Q: The target is a DUF6431 domain-containing protein from Moorella.

Target sequence: MQLIFYTTVSPEEYCRQGKNFPFPKLDYCPNCRIKVPPQKHGFFDRNAITADFSGRILIRRYYCQYCHTTFSYLPSFCLPHFQYWLE

Starting antibody Fv, numbered sequentially along each chain (H: heavy, L: light; target residues have no prefix): VH: EVQLVESGGGLVKPGGSLRLSCAASGFTVDDYYMHWVRQAPGKGLEWVSSIERYDDDTYYADSVKGRFTISRDNSGNSLFLQMNSLRVEDTAVYYCARENEYDDSSGHYQYFDNWGQGTLVTVSS VL: QSVLTQTPSASGTPGQRVTISCSGSRSNIGYSDVYWFQQFPGAAPQLLIYRDDKRPSGVPARFSGSKSDTSASLAISGLRSEDEAHYYCAAWDGSRNAYVFGGGTKVTVL

Modelled complex:
């Protein structure tokens, strides 16, 4: 399952911070809506290609132990159509 | 055969430091969520620290946060616990444990499947 | 002090059923899967139950786990002298961002 967080941080700066990036808090499971913070579930890397960036980025993962769903927490610059939907 | 062997325990004065090691065999330590769990003499189990598979993301109990550091060395297939600013209440047998995981039709699941035999840390004047 | 509450001891005669309780909260047992560990004197803990009620390979069927709301139970049917050990419950606690354990139950076979 994929989730998006909004950020104005550039892809280059996101990559520079790596695992130390201050990911927005996730205070509930977005799948089952339980009001318990999901467990951090490591990272994976993926290729990210935008108009102004090409490289590998780390994607934060989470795990909800209640509904047994894993999900990826993607920065908003990873989705080319995301800007249309935010307005 | 999966084996976990802890070492590096001993007697240390309060404020001192120790480094615990956990040598793994029969599996690659980087592929698993790994834990340190401790047990004070005559007391129950207490979770201490965990390290993620592949990415070295780390977690700590509040009682050890800022003093203990979990790490691993994939070339030596070992897990470590660096313990600084030791206190008498850190006296315990320290176990390393492997957490396995799997998926089925209902979701993603985790379970502890292997423990080492432990190493004793005594913090005393 | 343990986050999960267990009765400190339980006892039975061979062949009897013994039940161990483990009490927690919404942020641990109510949220996440419950584990049970068996520990013999001088030995490391061994996994007995995971995912509330699942037995790993090699664990006898006379051990059974259950969960209701924020409490969990381990039952030992057909109690045997080799079941004399300490038993611990555990779960992830999403509010603490940590695993939490019960204080343990010593099972004595009379």
């Amino acid at each position: 399952m994929q989730l998006i967080f909004y950020t104005t941080v550039s892809p280059e700066e996101y990559c520079r911070q790596g695992k130390n990036f201050p990911f927005p808090k996730l205070d509930y499971c977005p799948n089952c809506r339980i009001k318990v913070p999901p467990q951090k579930h490591g990272f994976f890397d993926r290729n990210a290609i935008t108009a102004d960036f090409s490289g590998r980025i780390l994607i934060r993962r989470y795990y909800c132990q209640y509904c047994h769903t894993t999900f990826s927490y993607l920065p908003s610059f990873c989705l080319p159509h995301f800007q249309y939907w935010l307005e | 055969e999966v084996q976990l062997v802890e070492s590096g325990g001993g007697l240390v004065k309060p404020g001192g430091s120790l480094r615990l090691s956990c040598a793994a065999s029969g599996f690659t330590v980087d592929d698993y969520y790994m834990h340190w769990v401790r047990q004070a003499p005559g007391k129950g189990l207490e979770w201490v620290s965990s390290i993620e598979r592949y990415d070295d993301d780390t977690y700590y109990a509040d009682s050890v946060k800022g003093r203990f550091t979990i790490s691993r060395d994939n070339s030596g297939n070992s897990l470590f616990l660096q313990m600084n600013s030791l206190r008498v209440e850190d006296t315990a047998v320290y176990y390393c444990a492997r957490e396995n995981e799997y998926d089925d039709s209902s979701g993603h699941y985790q379970y502890f499947d292997n423990w080492g035999q432990g190493t004793l840390v005594t913090v005393s004047s | 002090q343990s986050v999960l509450t267990q009765t400190p001891s339980a006892s039975g005669t061979p062949g009897q059923r013994v039940t161990i309780s483990c009490s927690g909260s919404r942020s641990n047992i109510g949220y996440s899967d419950v584990y049970w560990f068996q520990q013999f004197p001088g030995a490391a803990p061994q996994l007995l139950i995971y995912r509330d009620d699942k037995r790993p390979s090699g664990v006898p069927a006379r051990f059974s786990g259950s969960k209701s709301d924020t409490s969990a139970s381990l039952a030992i049917s057909g109690l045997r002298s080799e079941d004399e050990a300490h038993y611990y419950c555990a779960a992830w606690d999403g509010s603490r961002n940590a695993y939490v354990f019960g204080g343990g139950t010593k099972v004595t076979v009379l």

A: All structures here are computed, so every effect on binding is a prediction, not a measurement.

Q: What comes of H:Tyr109 to Phe with L:Gly94 to Asp? The tyrosine rests against His68, and the glycine grazes Val36 and Pro37.

A: The pair is inferior by the score. No reliable pose emerges, so the cause is uncertain, though a carboxylate may sit poorly beside nonpolar Val36 and Pro37.

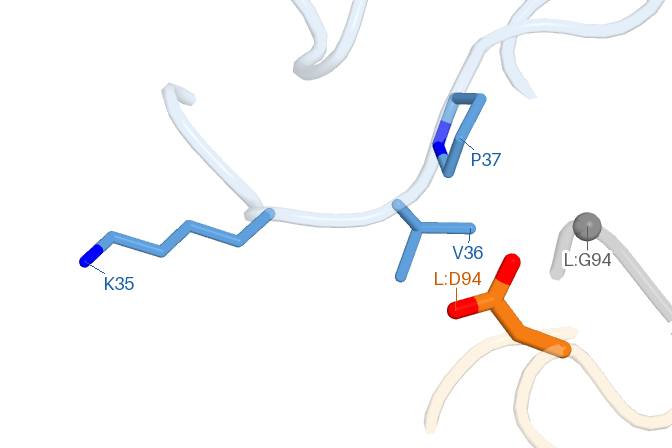
L:Gly94 to Asp near Val36 and Pro37, with the old side chain gray, the new one orange and target residues blue. Each close-up shows one of several predicted models, with close polar atoms joined by dashes; the discussion ignores those that don't recur across predictions.

Q: And H:Asp57 to Asn with L:Tyr31 to Met? The aspartate forms a salt bridge with Arg60. The tyrosine lies against Ile34, Val36, Gln65 and Tyr66, hydrogen bonding to the backbone of Gln65 and, through its own backbone, that of Tyr66.

A: By the score this is far inferior, and its placement is unresolved. Losing either the charge or the ring could be responsible.

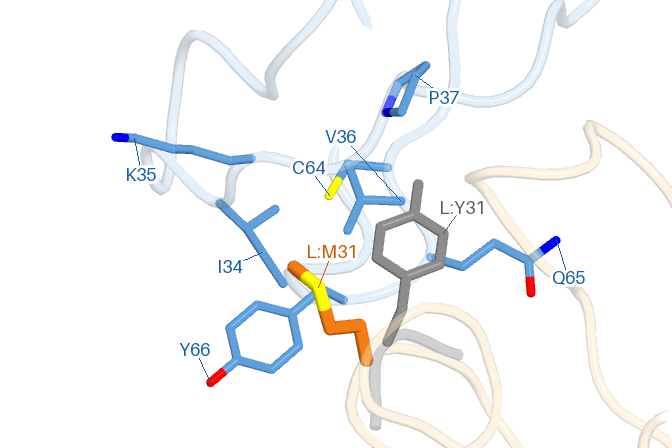
L:Tyr31 to Met, overlaid on the earlier pose, with Ile34, Val36, Gln65 and Tyr66.

Q: Next come H:Asp55 to Tyr, H:Tyr59 to Trp, L:Asp33 to Glu and L:Gly94 to Leu. L:Asp33 hydrogen bonds to His68, while H:Asp55 just brushes Lys19, H:Tyr59 Lys40, and L:Gly94 Val36 and Pro37.

A: The variant is far inferior by the score and has no dependable pose. Every substitution adds bulk, so crowding is plausible.

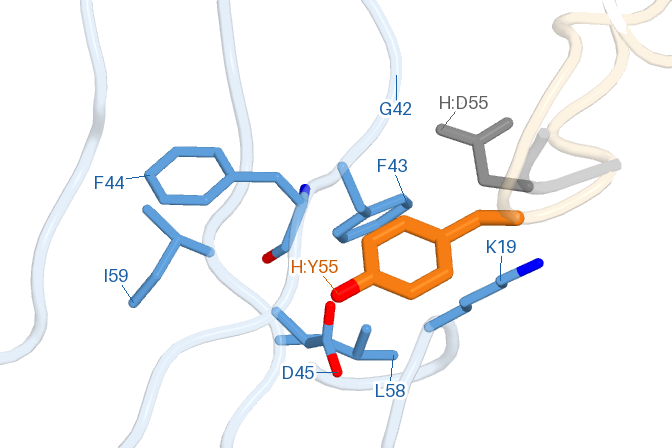
H:Asp55 to Tyr, overlaid on the earlier pose, near Lys19, Gly42 and Phe43.

Q: What about L:Tyr31 to Lys alone, at the contact with Ile34, Val36, Gln65 and Tyr66?

A: That single substitution is far inferior by the score. The model cannot place the antibody confidently. This largely nonpolar patch probably suits a broad ring better than a flexible, charged chain.

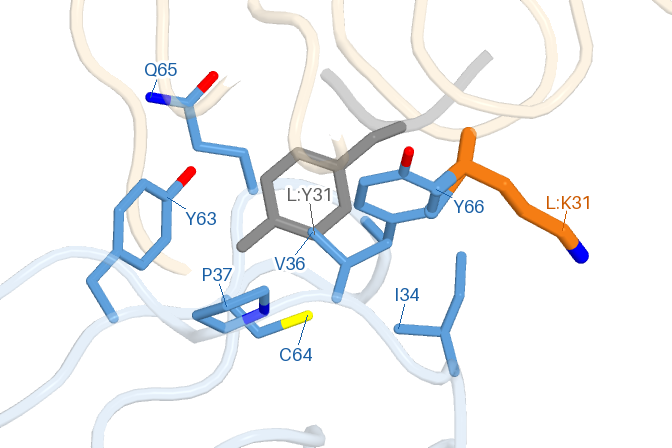
L:Tyr31 to Lys among Ile34, Val36, Gln65 and Tyr66.

Q: H:Arg53 hydrogen bonds to His41, and L:Asp33 to His68. What follows H:Arg53 to Ala with L:Asp33 to Gly?

A: A design far inferior by the score, with uncertain docking. Neither new residue has a side chain that can hydrogen bond to a histidine, which may explain it.

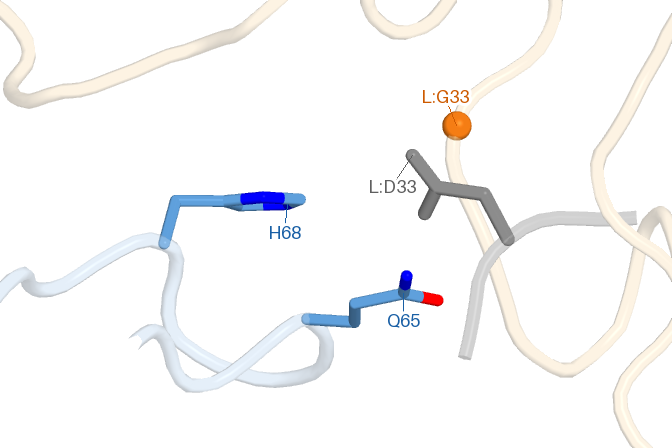
L:Asp33 to Gly beside Gln65 and His68.

Q: How does L:Gly30 to Lys with L:Tyr31 to Leu fare? The glycine skims Tyr66, next to the tyrosine's patch.

A: It comes out inferior by the score, again without a trustworthy pose. Leucine is nonpolar but lacks the flat ring and hydroxyl; the added lysine could also matter.

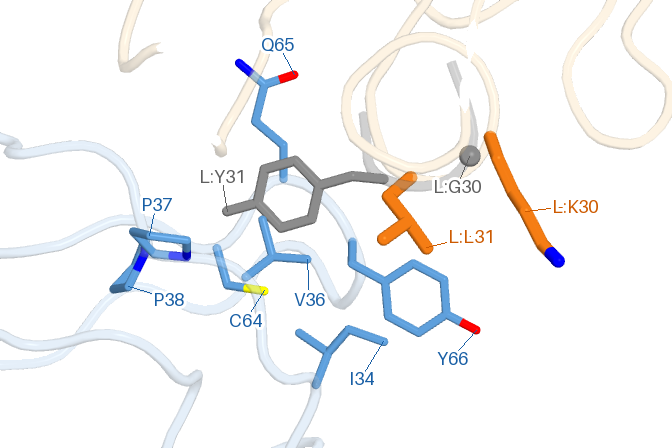
L:Gly30 to Lys and L:Tyr31 to Leu near Ile34, Val36, Gln65 and Tyr66.

Q: Consider H:Glu52 to Tyr, H:His108 to Ile, L:Tyr31 to Thr and L:Trp92 to His. The glutamate hydrogen bonds to the Gly42 backbone. H:His108 meets His41, Tyr63 and Thr70, its backbone bonding to Tyr63 and His68. L:Tyr31 covers its patch, and L:Trp92 leans on Gln39 and Gln65.

A: Together they are inferior by the score. H:Tyr52 rests on Lys40, H:Ile108 keeps the backbone bonds but loses His41 and Thr70, and L:Thr31 retains only Tyr66. L:His92 bonds to Gln65 but leaves Gln39. Reduced coverage probably outweighs gains such as H:Tyr33 bonding to Lys40 and His41.

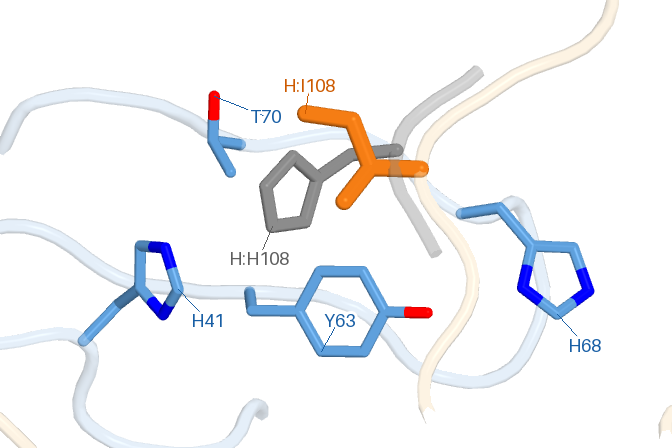
H:His108 to Ile with His41, Tyr63, His68 and Thr70.

Q: And H:Tyr33 to Ser with H:Glu101 to Ile? The tyrosine lightly touches Gln39 and Lys40, the glutamate His41.

A: This step is inferior by the score and yields no firm pose. Such faint contacts explain little, though these residues might also support their loops.

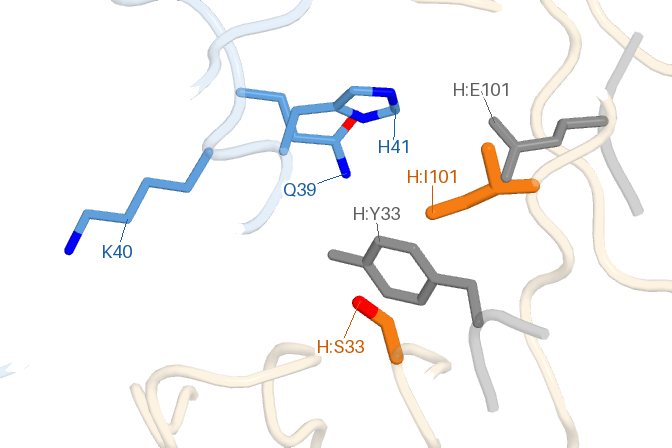
H:Tyr33 to Ser and H:Glu101 to Ile near Gln39, Lys40 and His41.

Q: What does H:Arg53 to Lys do, where the arginine hydrogen bonds to His41?

A: It is superior by the score and becomes the reference. The lysine only grazes His41 and Gly42, while the bridge from H:Asp57 to Arg60 and the backbone bond from L:Tyr31 to Tyr66 disappear. The contacts do not explain the gain.

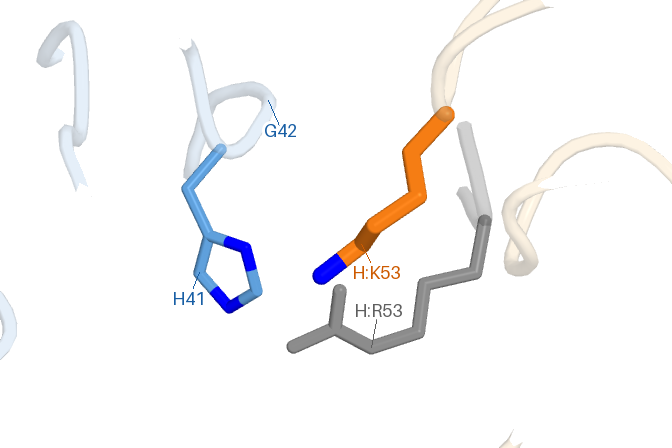
H:Arg53 to Lys beside His41 and Gly42.

Q: What of L:Arg51 to His, at a position with no consistent target contact?

A: The result is inferior by the score. The histidine just reaches His68, so any harm may be indirect.

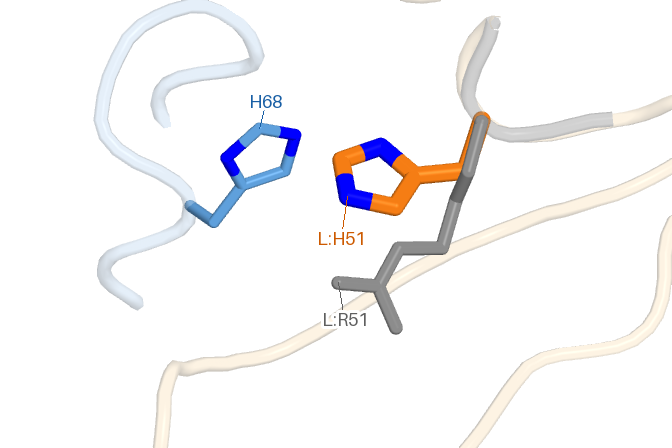
L:Arg51 to His near His68.

Q: H:Gln110 lies against Tyr63. How does H:Gln110 to Thr compare?

A: The two are about level by the score, so the reference stays. Threonine keeps the Tyr63 contact, suggesting that a short side chain suffices. Elsewhere, H:Tyr33 gains a bond to Gln39 and H:His108 stops leaning on His41.

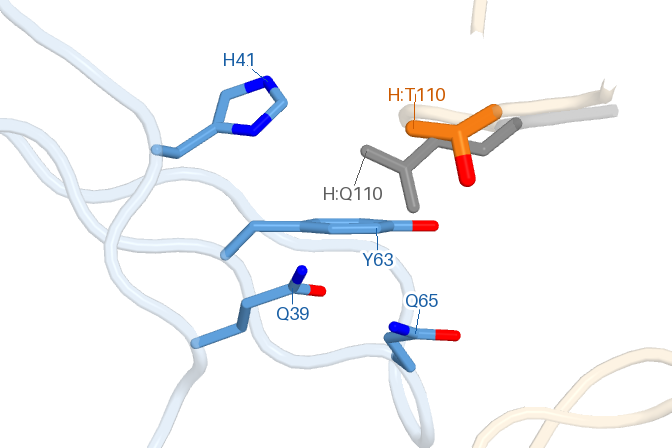
H:Gln110 to Thr with Gln39, His41 and Tyr63.

Q: Now take H:Glu52 to Gln with H:Gln110 to Arg. In this reference they rest on Lys40 and Tyr63, respectively.

A: Superior by the score, this pair is carried forward. H:Gln52 hydrogen bonds to the Lys40 backbone, and H:Arg110 keeps Tyr63 while bonding to Gln39 and His41. H:Asp57 trades Lys40 for Arg60, and H:Tyr59 engages Gln39 and Lys40. The added bonds along this strand may help, though others are lost.

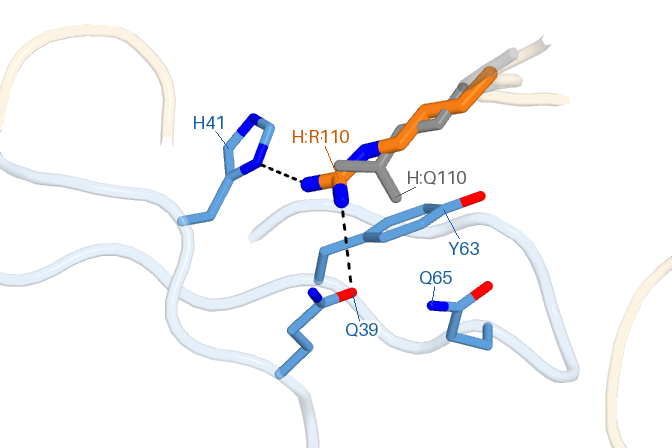
H:Gln110 to Arg with Gln39, His41 and Tyr63.

Q: Then come H:Gln52 to Glu, H:Tyr54 to His, H:Arg110 to Thr and L:Trp92 to Tyr. H:Gln52 and H:Arg110 make the bonds just described, H:Tyr54 has no stable contact, and L:Trp92 meets Gln39 and Gln65.

A: The set is superior by the score, making a new reference. H:Glu52 lies along Lys40 and Gly42, bonds to the Gly42 backbone and forms a salt bridge with Arg60. H:His54 touches Gly42 and bonds to the Phe43 backbone, its own backbone bonding to Lys19. H:Thr110 keeps only Tyr63, L:Tyr92 keeps both glutamines, and H:Lys53 now bonds to His41. A fuller grip around Gly42 seems likely to help, but no substitution is isolated.

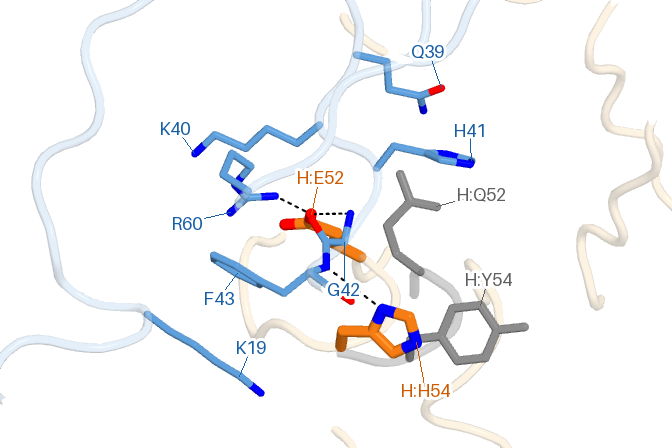
H:Gln52 to Glu and H:Tyr54 to His with Lys19, Lys40, Gly42, Phe43 and Arg60.

Q: What about L:Tyr92 to Trp with L:Asn97 to Asp? The tyrosine contacts Gln39 and Gln65; the asparagine makes no lasting contact.

A: By the score, that is inferior. Tryptophan meets the same glutamines and the aspartate stays clear of the target. However, H:Glu52 loses Arg60, and H:Lys53 loses Gly42 and its bond to His41, perhaps because the antibody shifts.

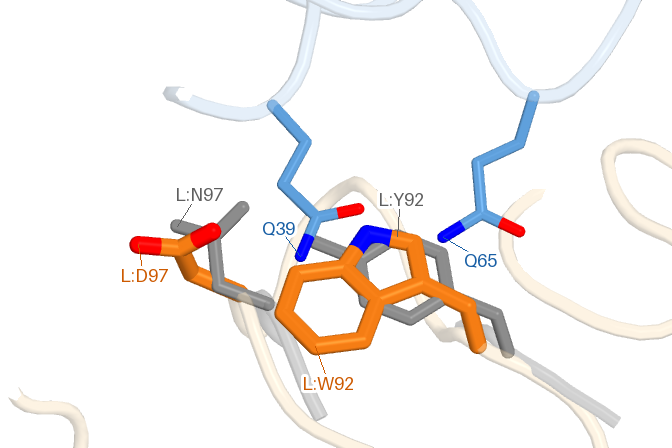
L:Tyr92 to Trp and L:Asn97 to Asp, with Gln39 and Gln65.

Q: And H:Glu52 to Leu, H:Lys53 to Arg, H:Glu101 to Asp and L:Tyr92 to Trp? H:Glu52 holds Lys40, Gly42 and Arg60, H:Lys53 and H:Glu101 bond to His41, and L:Tyr92 meets the glutamines.

A: This combination proves inferior by the score. Leucine keeps only Lys40, and the shorter aspartate scarcely reaches His41. H:Arg53 still bonds to His41 and L:Trp92 keeps the glutamines, but H:His54 loses Gly42 and Phe43. A thinner polar network is the likely cost.

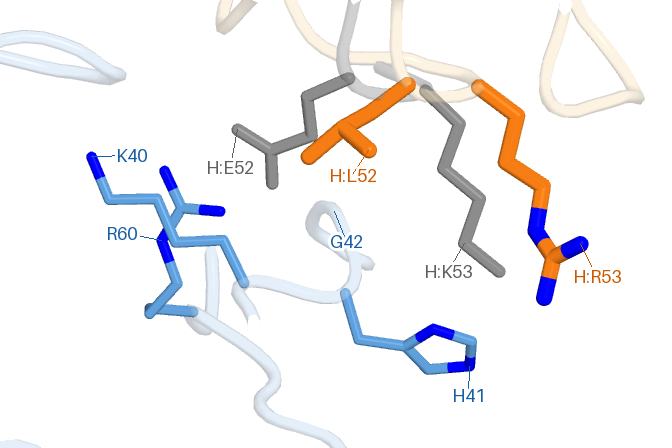
H:Glu52 to Leu and H:Lys53 to Arg with Lys40, His41, Gly42 and Arg60.

Q: L:Ser32 makes only glancing contact with Gln65. What happens with L:Ser32 to Trp?

A: The design is far inferior by the score. Tryptophan spreads over Val36, Gln65 and Tyr66, but L:Tyr31 loses Val36 and Gln65, and L:Asp33 loses its bond to His68. The large ring apparently displaces its neighbors.

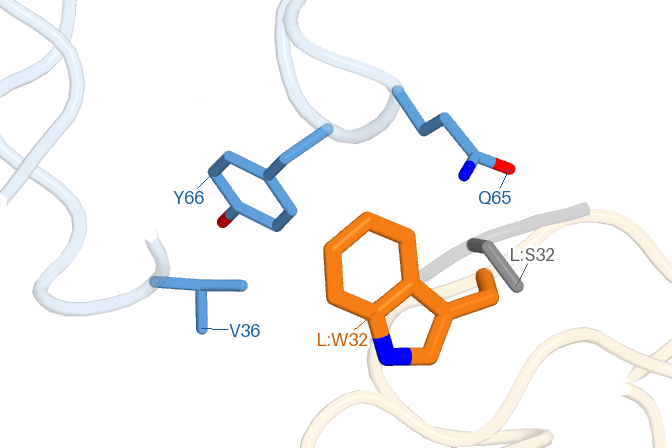
L:Ser32 to Trp against Val36, Gln65 and Tyr66.

Q: Take H:Asp57 to Leu, H:Glu99 to Tyr, H:His108 to Phe and L:Gly94 to Asn. H:Asp57 forms a salt bridge with Lys40. H:His108 bonds to His41, Tyr63 and His68 and touches Thr70. H:Glu99 has no steady partner, and L:Gly94 brushes Val36.

A: These are far inferior by the score. Leucine touches Lys40 without the bridge, and phenylalanine fills the histidine's site without bonding to His41 or Tyr63. H:Tyr99 grazes Tyr63 and Gln65, and L:Asn94 rests on Val36. H:Glu52 and H:Glu101 also lose hydrogen bonds, so added packing probably cannot replace the polar pairing.

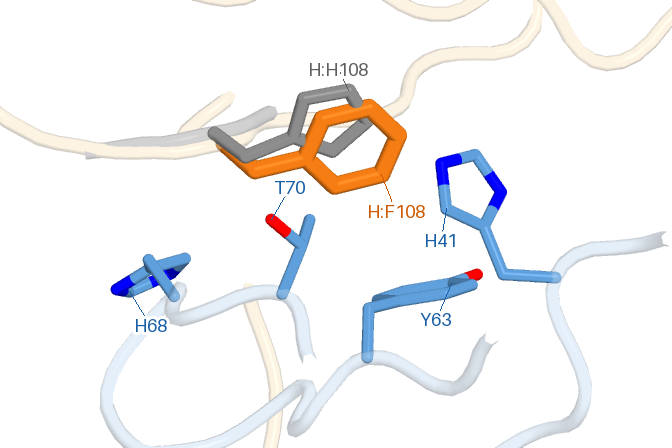
H:His108 to Phe with His41, Tyr63, His68 and Thr70.

Q: How about H:Asp55 to Ser with H:Asp57 to Glu? The former touches Phe43 and pairs with Arg60; the latter lies along Lys40 and pairs with it.

A: This is superior by the score and replaces the reference. Serine keeps Phe43 but gives up Arg60, while glutamate preserves both interactions with Lys40. H:Glu52 gains a bond to the His41 backbone, and L:Asp33 settles against His68. Less crowding of negative charge may help, though the substitutions cannot be separated.

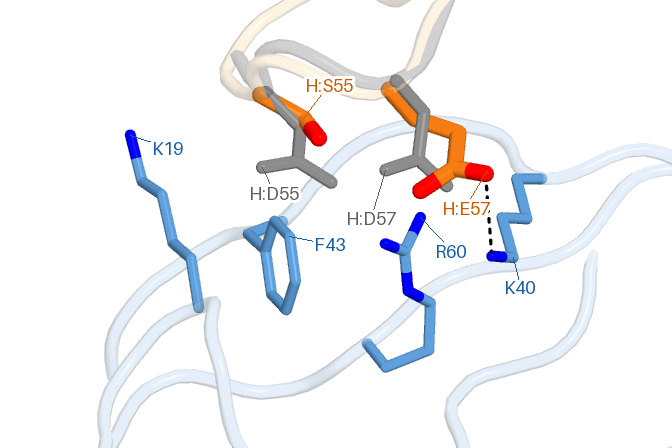
H:Asp55 to Ser and H:Asp57 to Glu with Lys19, Lys40, Phe43 and Arg60.

Q: Which design is best overall?

A: That last one, far superior to the start by the score, with a confidently predicted interface. It differs by H:Lys53, H:His54, H:Ser55, H:Glu57, H:Thr110 and L:Tyr92.

Final sequences: VH: EVQLVESGGGLVKPGGSLRLSCAASGFTVDDYYMHWVRQAPGKGLEWVSSIEKHSDETYYADSVKGRFTISRDNSGNSLFLQMNSLRVEDTAVYYCARENEYDDSSGHYTYFDNWGQGTLVTVSS VL: QSVLTQTPSASGTPGQRVTISCSGSRSNIGYSDVYWFQQFPGAAPQLLIYRDDKRPSGVPARFSGSKSDTSASLAISGLRSEDEAHYYCAAYDGSRNAYVFGGGTKVTVL

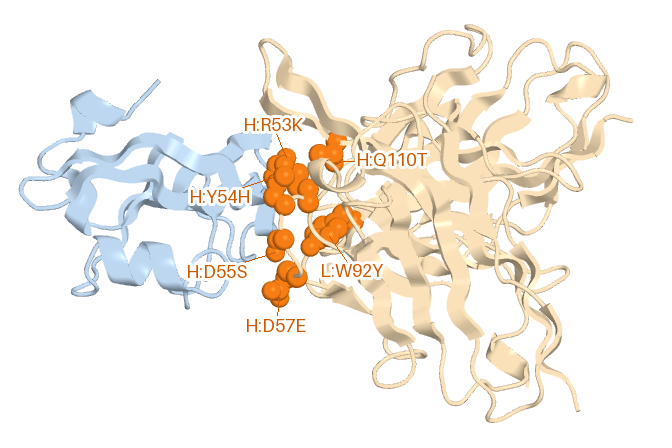
The final complex, with the target pale blue, the binder pale orange and side chains changed from the start as orange spheres.

Q: What does this target want from a binder?

A: The predictions favor polar partners along Lys40 to Phe43: H:Glu52 for the backbone and nearby Arg60, H:Glu57 for Lys40, H:Lys53 and H:Glu101 for His41, and H:His54 for the Phe43 backbone, with a small H:Ser55 alongside. H:His108 links His41 to Tyr63 and His68, L:Asp33 bonds to His68, and threonine suffices at H:110.

They also favor aromatic rings: L:Tyr31 over Ile34, Val36, Gln65 and Tyr66, L:Tyr92 on Gln39 and Gln65, H:Tyr33 on Gln39 and Lys40, and H:Tyr109 on His68. Many of these preferences rest on grouped substitutions. The clearest things to avoid are lysine at L:31, a bulky ring at L:32 and histidine at L:51; less certainly, avoid nonpolar replacements at H:52, H:57 and H:108.